Interface substitutions in a minibinder against an Endozoicomonas oxidoreductase

The starting design was a three-helix minibinder of 70 residues that sat against a helix of its target, an oxidoreductase from Endozoicomonas, and reached onto nearby strands and loops. All structures and effects on binding here were computed, so they are plausible estimates rather than measurements.

Target sequence: MQLDTITLPDDLLWINEFDWNPVEQSTERTLTGALLVQEQSLKFGRPIELSGGAEAGWVSRSTVVNLLALSQIANKVMTLTLPDLRTYSVIFDRQSGKPVEAQQVIPFAYPDDDHHYSLTIRLLTVATA

Starting design: MSEKIKERIRKDIENFVKRFEKAESEKEQRAIMYEFAKYALPLSDEEFEFFMDAHDEEMKKAEERRAARQ

Binder Phe20, Met33, Phe36 and Phe48 covered the target helix from Arg61 to Ile73. Target Arg61 was held by binder Asp45 and the binder backbone at positions 40, 41 and 43. Substitutions below always refer to the binder.

1. Gln29Trp/Phe36Asp/Ala40Glu/Phe48Gln replaced residues lining the target helix from Arg61 to Ile73. For binding, this set was predicted to be very harmful. No reliable pose emerged, possibly because polar groups now faced a largely hydrophobic surface.

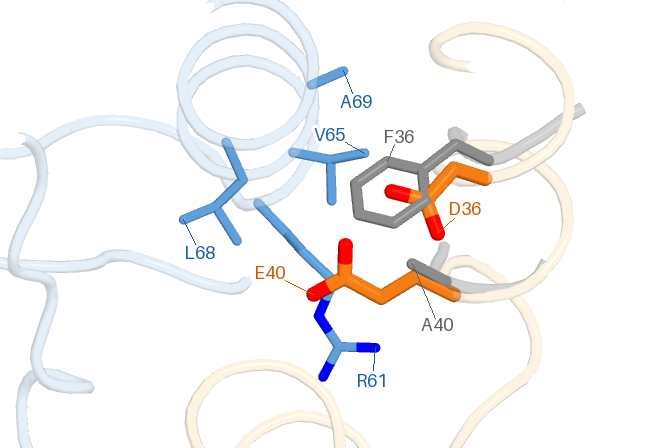
Phe36Asp/Ala40Glu laid onto the earlier pose, with old side chains gray, new ones orange and target Arg61, Val65, Leu68 and Ala69 blue. Only one of the repeated predictions is pictured each time, with dashes for its possible hydrogen bonds; the text goes by what most predictions agree on, which may be fewer bonds.

2. Gln29Glu/Ala40Tyr/Leu43Gln/Phe48Gln changed residues touching target Ile73, Val65 and Arg61, with Phe48 also reaching target Val64 and Tyr117. Predicted binding deteriorated sharply. The mutant could not be placed with confidence, perhaps because glutamine could not replace the packing of the phenyl ring.

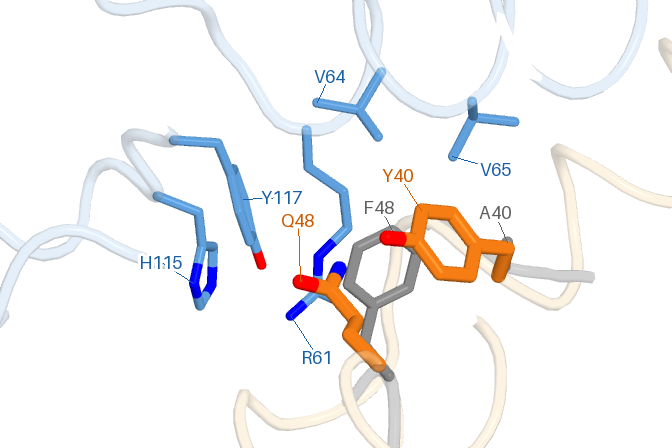
Phe48Gln/Ala40Tyr overlaid on the earlier pose near target Arg61, Val65 and Tyr117.

3. Phe20Val/Glu26Tyr/Phe36Trp/Ser44Tyr altered two rings around target Ala69 and two residues grazing target Lys76 and Arg61. Against the running best, modelled binding was far weaker. The pose was uncertain; shrinking one hydrophobic side chain while enlarging another may have spoiled the fit.

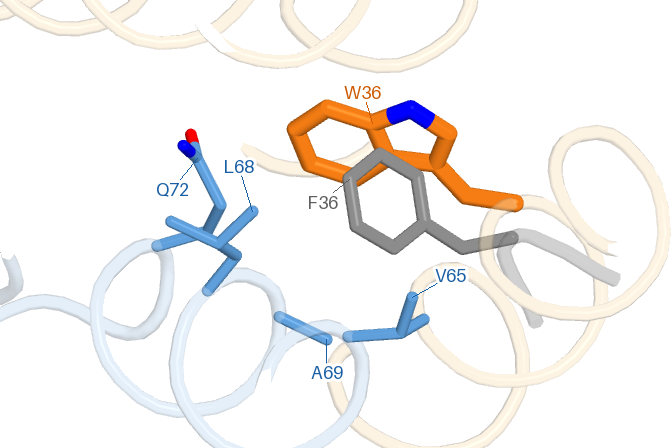
Phe36Trp overlaid on the earlier pose near target Val65, Leu68 and Ala69.

4. Leu41Tyr/His55Phe replaced a leucine on target Arg61 and Ser62 and a histidine hydrogen-bonded to target Gln72. Predicted affinity came out far behind the running best. No dependable pose was found. Phenylalanine lacks histidine's hydrogen-bonding atoms, and tyrosine may have been too bulky.

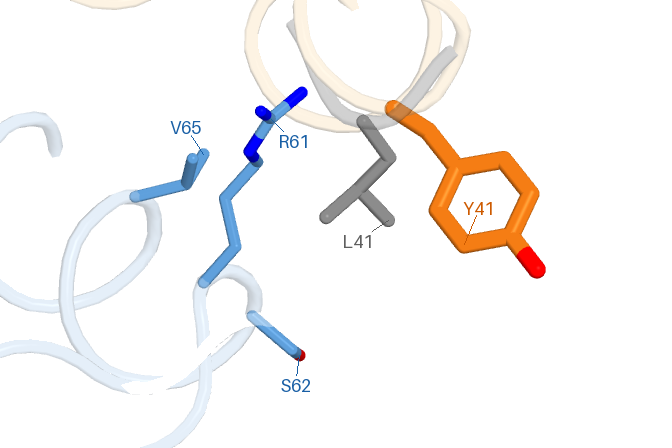
Leu41Tyr overlaid on the earlier pose near target Arg61, Ser62 and Val65.

5. Leu43Glu/Phe48Gln changed a loop residue whose backbone bonded to target Arg61, and the ring packed beside that arginine. The pair was predicted to be very harmful. Placement was unreliable, plausibly because both positions lost hydrophobic bulk.

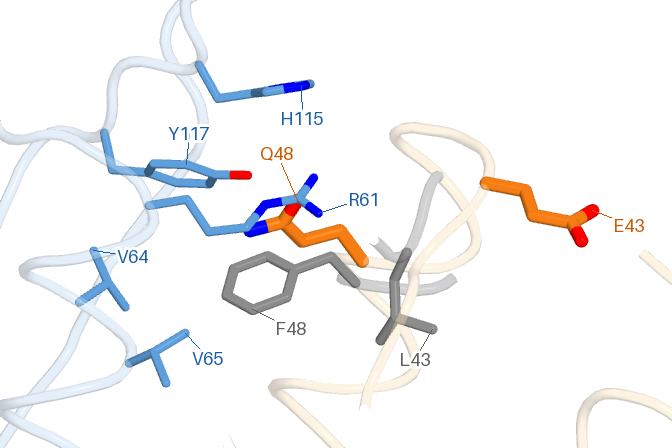
Phe48Gln/Leu43Glu overlaid on the earlier pose near target Arg61, Val64 and Tyr117.

6. Phe36Tyr/Phe48Ala changed both rings touching target Val65. Computed binding deteriorated greatly, and no clear pose remained. Alanine probably left the patch around target Val64 uncovered, although the added hydroxyl could also have contributed.

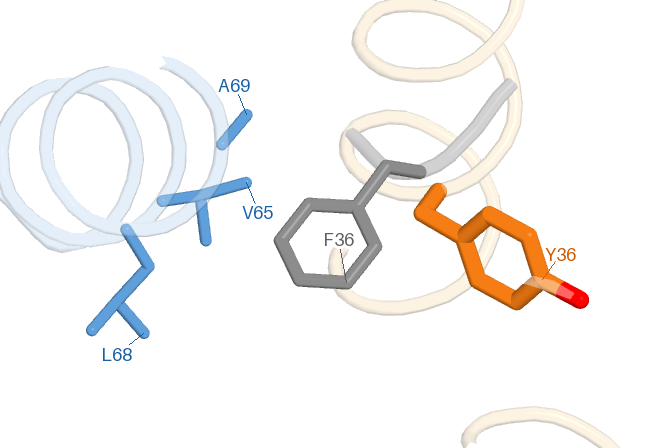
Phe36Tyr overlaid on the earlier pose near target Val65, Leu68 and Ala69.

7. Asp56Tyr/Glu63Asp replaced an aspartate salt-bridged to target Lys98 and a glutamate with no lasting contact. Predicted binding was stronger, and both substitutions were carried forward in the new running best. Tyr56 lay against target Lys98 and Pro99, Asp63 formed a salt bridge with target Arg94, and binder Arg66 reached target Ala74. An aromatic ring suits the hydrocarbon parts of lysine and proline, but either substitution could have supplied the gain.

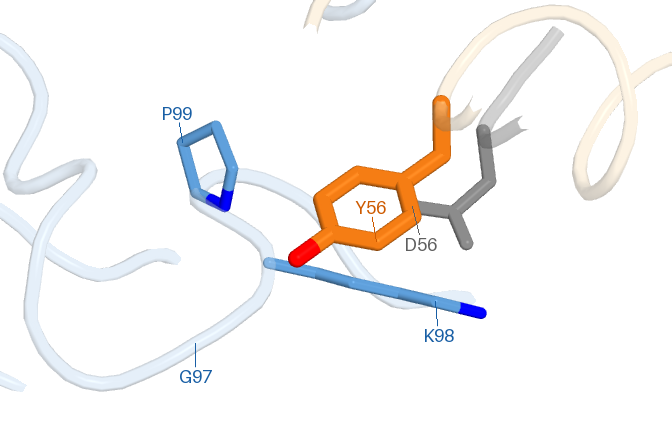
Asp56Tyr beside target Gly97, Lys98 and Pro99.

8. Phe20Leu/Leu43Lys/Phe48Ile/Asp63Glu altered the rings at either end of the target helix, a backbone partner of target Arg61 and the new partner of target Arg94. Expected affinity fell far behind the running best. There was no trustworthy pose; lost aromatic packing and a positive charge near target Arg61 were both possible causes.

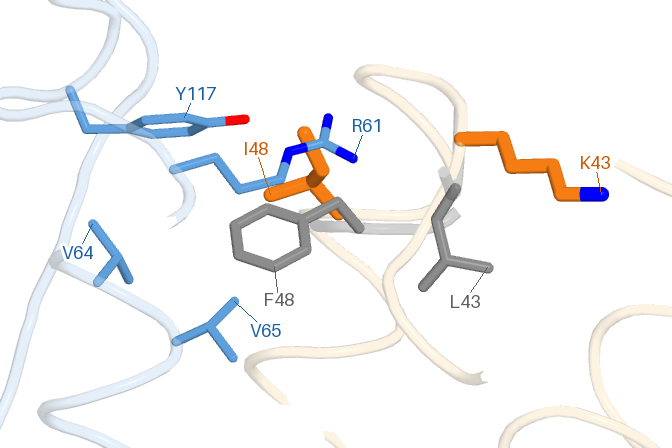
Phe48Ile/Leu43Lys overlaid on the earlier pose near target Arg61, Val64 and Tyr117.

9. Phe48Trp/His55Gln changed the ring beside target Val64 and Tyr117 and the histidine on target Leu68 and Gln72. The modelled effect was very harmful. Trp48 kept the same neighbours, but Gln55 lost target Gln72, and binder Asp45 and Asp53 let go of target Gln104 and Lys98, respectively. Despite new contacts from binder Arg30 and Met52, the larger ring may have pushed polar partners apart.

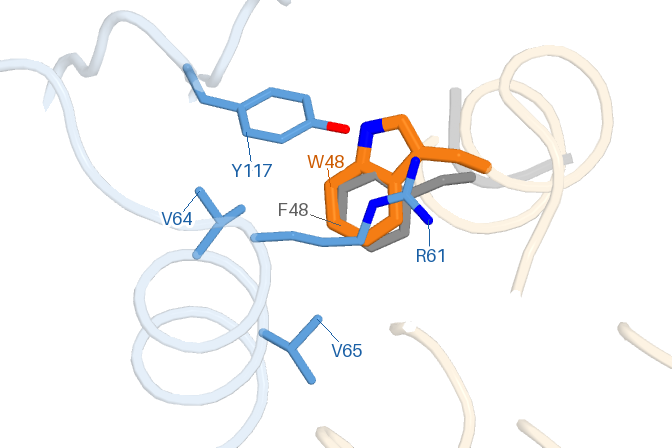
Phe48Trp among target Arg61, Val64, Val65 and Tyr117.

10. Lys22Arg/Gln29His replaced a lysine without a stable target partner and a glutamine resting on target Ile73. Predicted binding remained comparable, and the pair was not adopted. Arg22 found no partner either and His29 still met target Ile73, which likely explained the lack of change.

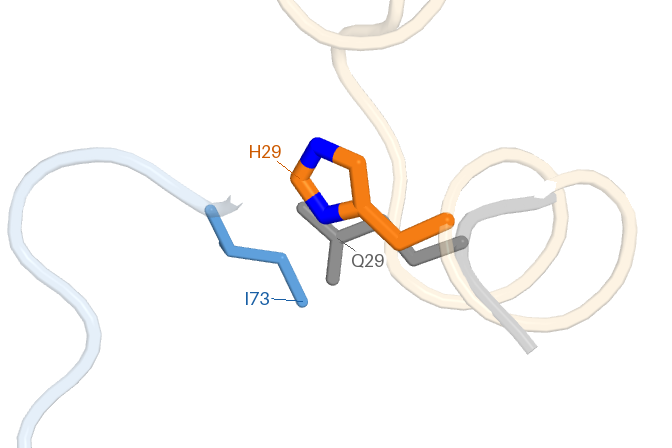
Gln29His beside target Ile73.

11. Phe20Tyr/Phe36Leu/Leu43Ile/Met52Thr changed both rings on target Ala69, a backbone partner of target Arg61 and a methionine skimming target Leu68. Computed binding was far weaker than for the running best. Tyr20 lost target Ala69, while Leu36 kept only that contact. Coverage of the helix probably became too thin, even though binder Phe51 and Thr52 now met target Leu68.

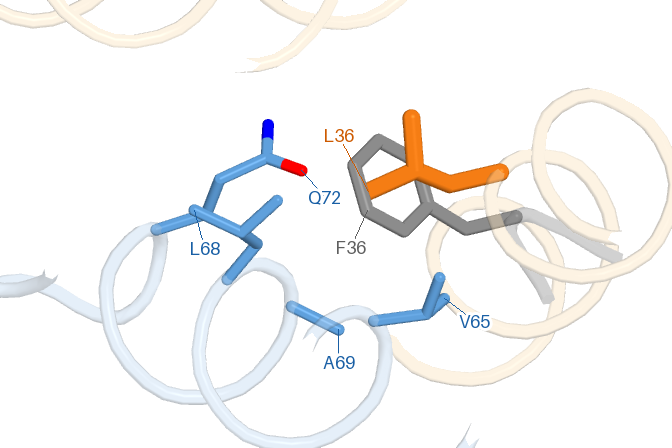
Phe36Leu facing target Val65, Leu68, Ala69 and Gln72.

12. Phe16Lys/Phe20Asp/Pro42Ala/Leu43Ile replaced two rings near target Gln72 and two loop residues by target Arg61. Predicted affinity came out far behind. Asp20 lost target Ala69 and Ile73, and the backbone of binder Leu41 released target Arg61. A carboxylate presumably suited that nonpolar patch poorly, and removing proline may have loosened the loop.

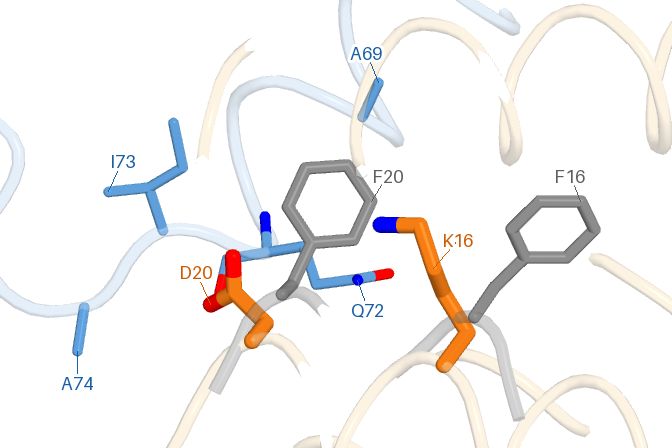
Phe20Asp/Phe16Lys near target Ala69, Gln72 and Ile73.

13. Phe20Val/Leu41Phe/Tyr56Gln/Met59Phe changed residues lying on target Ile73, Arg61, Pro99 and Gln72, respectively. The set was expected to be very harmful to binding. Val20 retained only target Gln72, Phe41 stopped packing against target Arg61, and Gln56 traded target Pro99 for a hydrogen bond to the backbone of target Val100. Phe59 gained target Arg94, but the lost packing apparently mattered more.

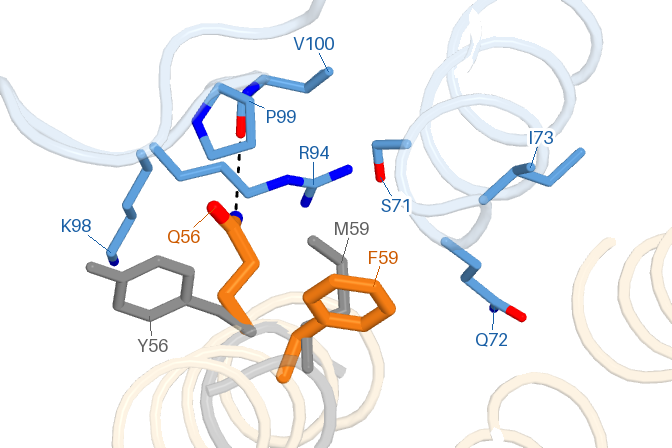
Met59Phe/Tyr56Gln near target Gln72, Arg94, Lys98 and Val100.

14. Ala40Val/Ser44Trp enlarged an alanine touching target Arg61 and Val65 and a serine grazing that arginine. Modelled binding deteriorated sharply. Trp44 rested on target Arg61 and His115, but binder Asp45 lost its salt bridge to the arginine and its hydrogen bond to target Gln104. The added bulk likely disturbed this polar network.

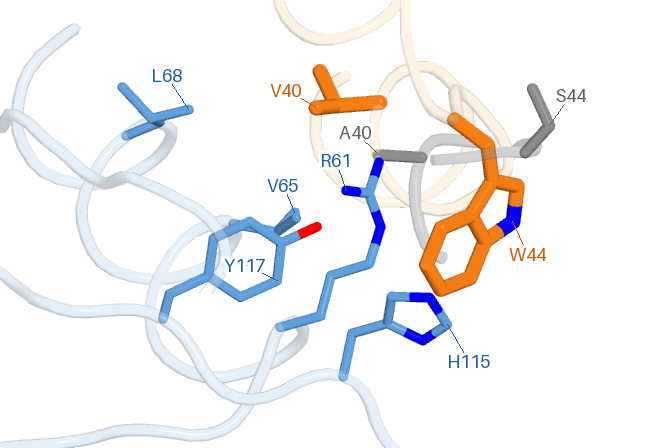
Ala40Val/Ser44Trp near target Arg61, Val65 and His115.

15. Asp45Leu/Asp63Val removed the carboxylates paired with target Arg61 and Arg94. Against the running best, predicted binding was much weaker. Leu45 touched only target His115 and Val63 had no persistent partner, suggesting that at least one of the salt bridges was important.

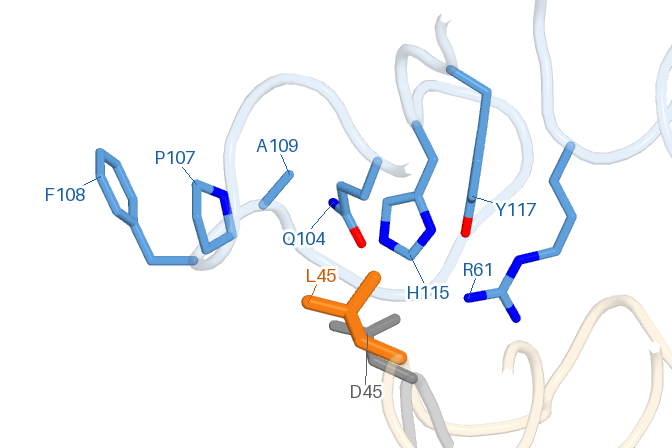
Asp45Leu near target Arg61, Gln104 and His115.

16. Pro42Trp/Asp53Gln replaced a proline brushing target Arg61 and an aspartate salt-bridged to target Lys98. Computed affinity came out far behind the running best. Trp42 made no lasting contact, Gln53 hardly reached the lysine, and binder Leu41 lost its backbone bond to target Arg61. Either a reshaped loop or the missing charge could have been responsible.

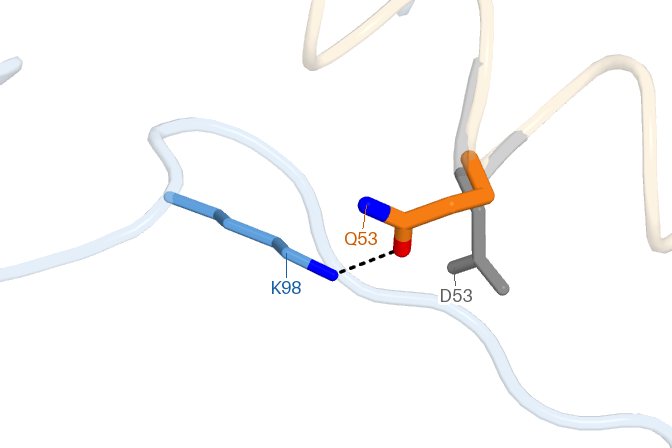
Asp53Gln beside target Lys98.

17. Lys22Arg/Gln29His/Phe36His/His55Asp combined the pair from mutant 10 with changes to the ring spanning target Val65 to Gln72 and the histidine on target Leu68 and Gln72. The set was predicted to be beneficial and became the running best. His36 kept target Leu68 and Ala69, while Asp55 made hydrogen bonds with target Gln72, including through backbone. Binder Met59 gained target Arg94, although binder Arg66 brought a like charge close to it. Since mutant 10 was neutral, the gain probably involved His36, Asp55 or both, perhaps through better hydrogen bonding to the glutamine.

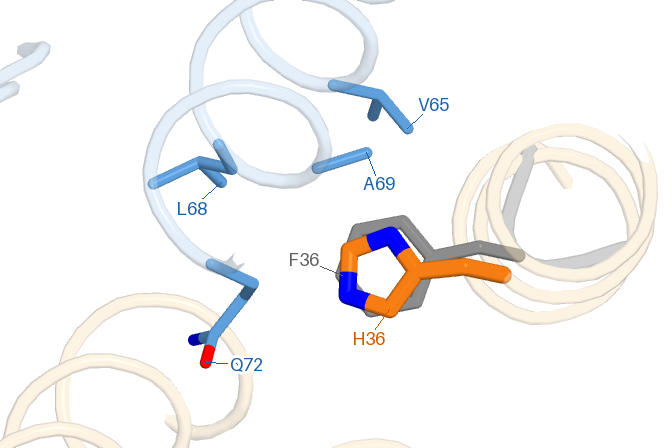
Phe36His facing target Val65, Leu68, Ala69 and Gln72.

Mutant 17 was the best design overall and was predicted to bind better than the start. It carried Lys22Arg/Gln29His/Phe36His/His55Asp/Asp56Tyr/Glu63Asp.

Final design: MSEKIKERIRKDIENFVKRFERAESEKEHRAIMYEHAKYALPLSDEEFEFFMDADYEEMKKADERRAARQ

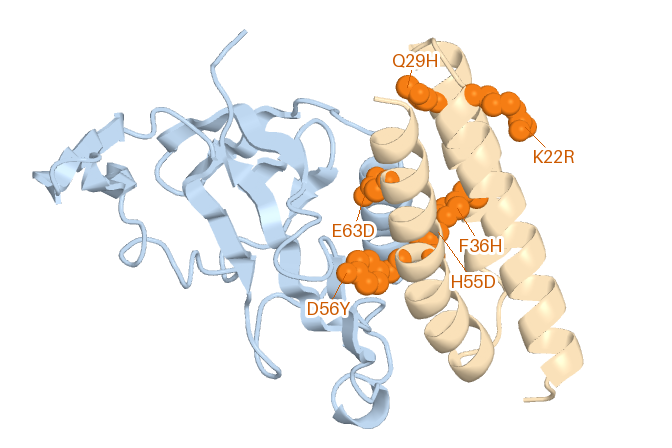
The final complex, with the target pale blue, the binder pale orange and side chains that differ from the start as orange spheres.

The predictions favored a binder that covered the target helix with hydrophobic groups and met the surrounding positive charges with carboxylates. Binder Phe48 and Phe20 covered the two ends of that helix, with Met33 between them. Every mutant that changed either ring fared far worse, although no substitution was tested alone. Position 36 accepted histidine as well as phenylalanine. The favored design had aspartates at 45, 53 and 63 facing target Arg61, Lys98 and Arg94, a hydrogen-bonding partner for target Gln72 at 55, and tyrosine at 56 over target Lys98 and Pro99.

Around target Arg61, the predictions favored leaving binder residues 40 to 45 intact, with small side chains at 40 and 44 and proline at 42. They argued against adding bulk there, replacing Phe20 or Phe48, or neutralizing the carboxylates at 45, 53 and 63, even where new contacts appeared in exchange.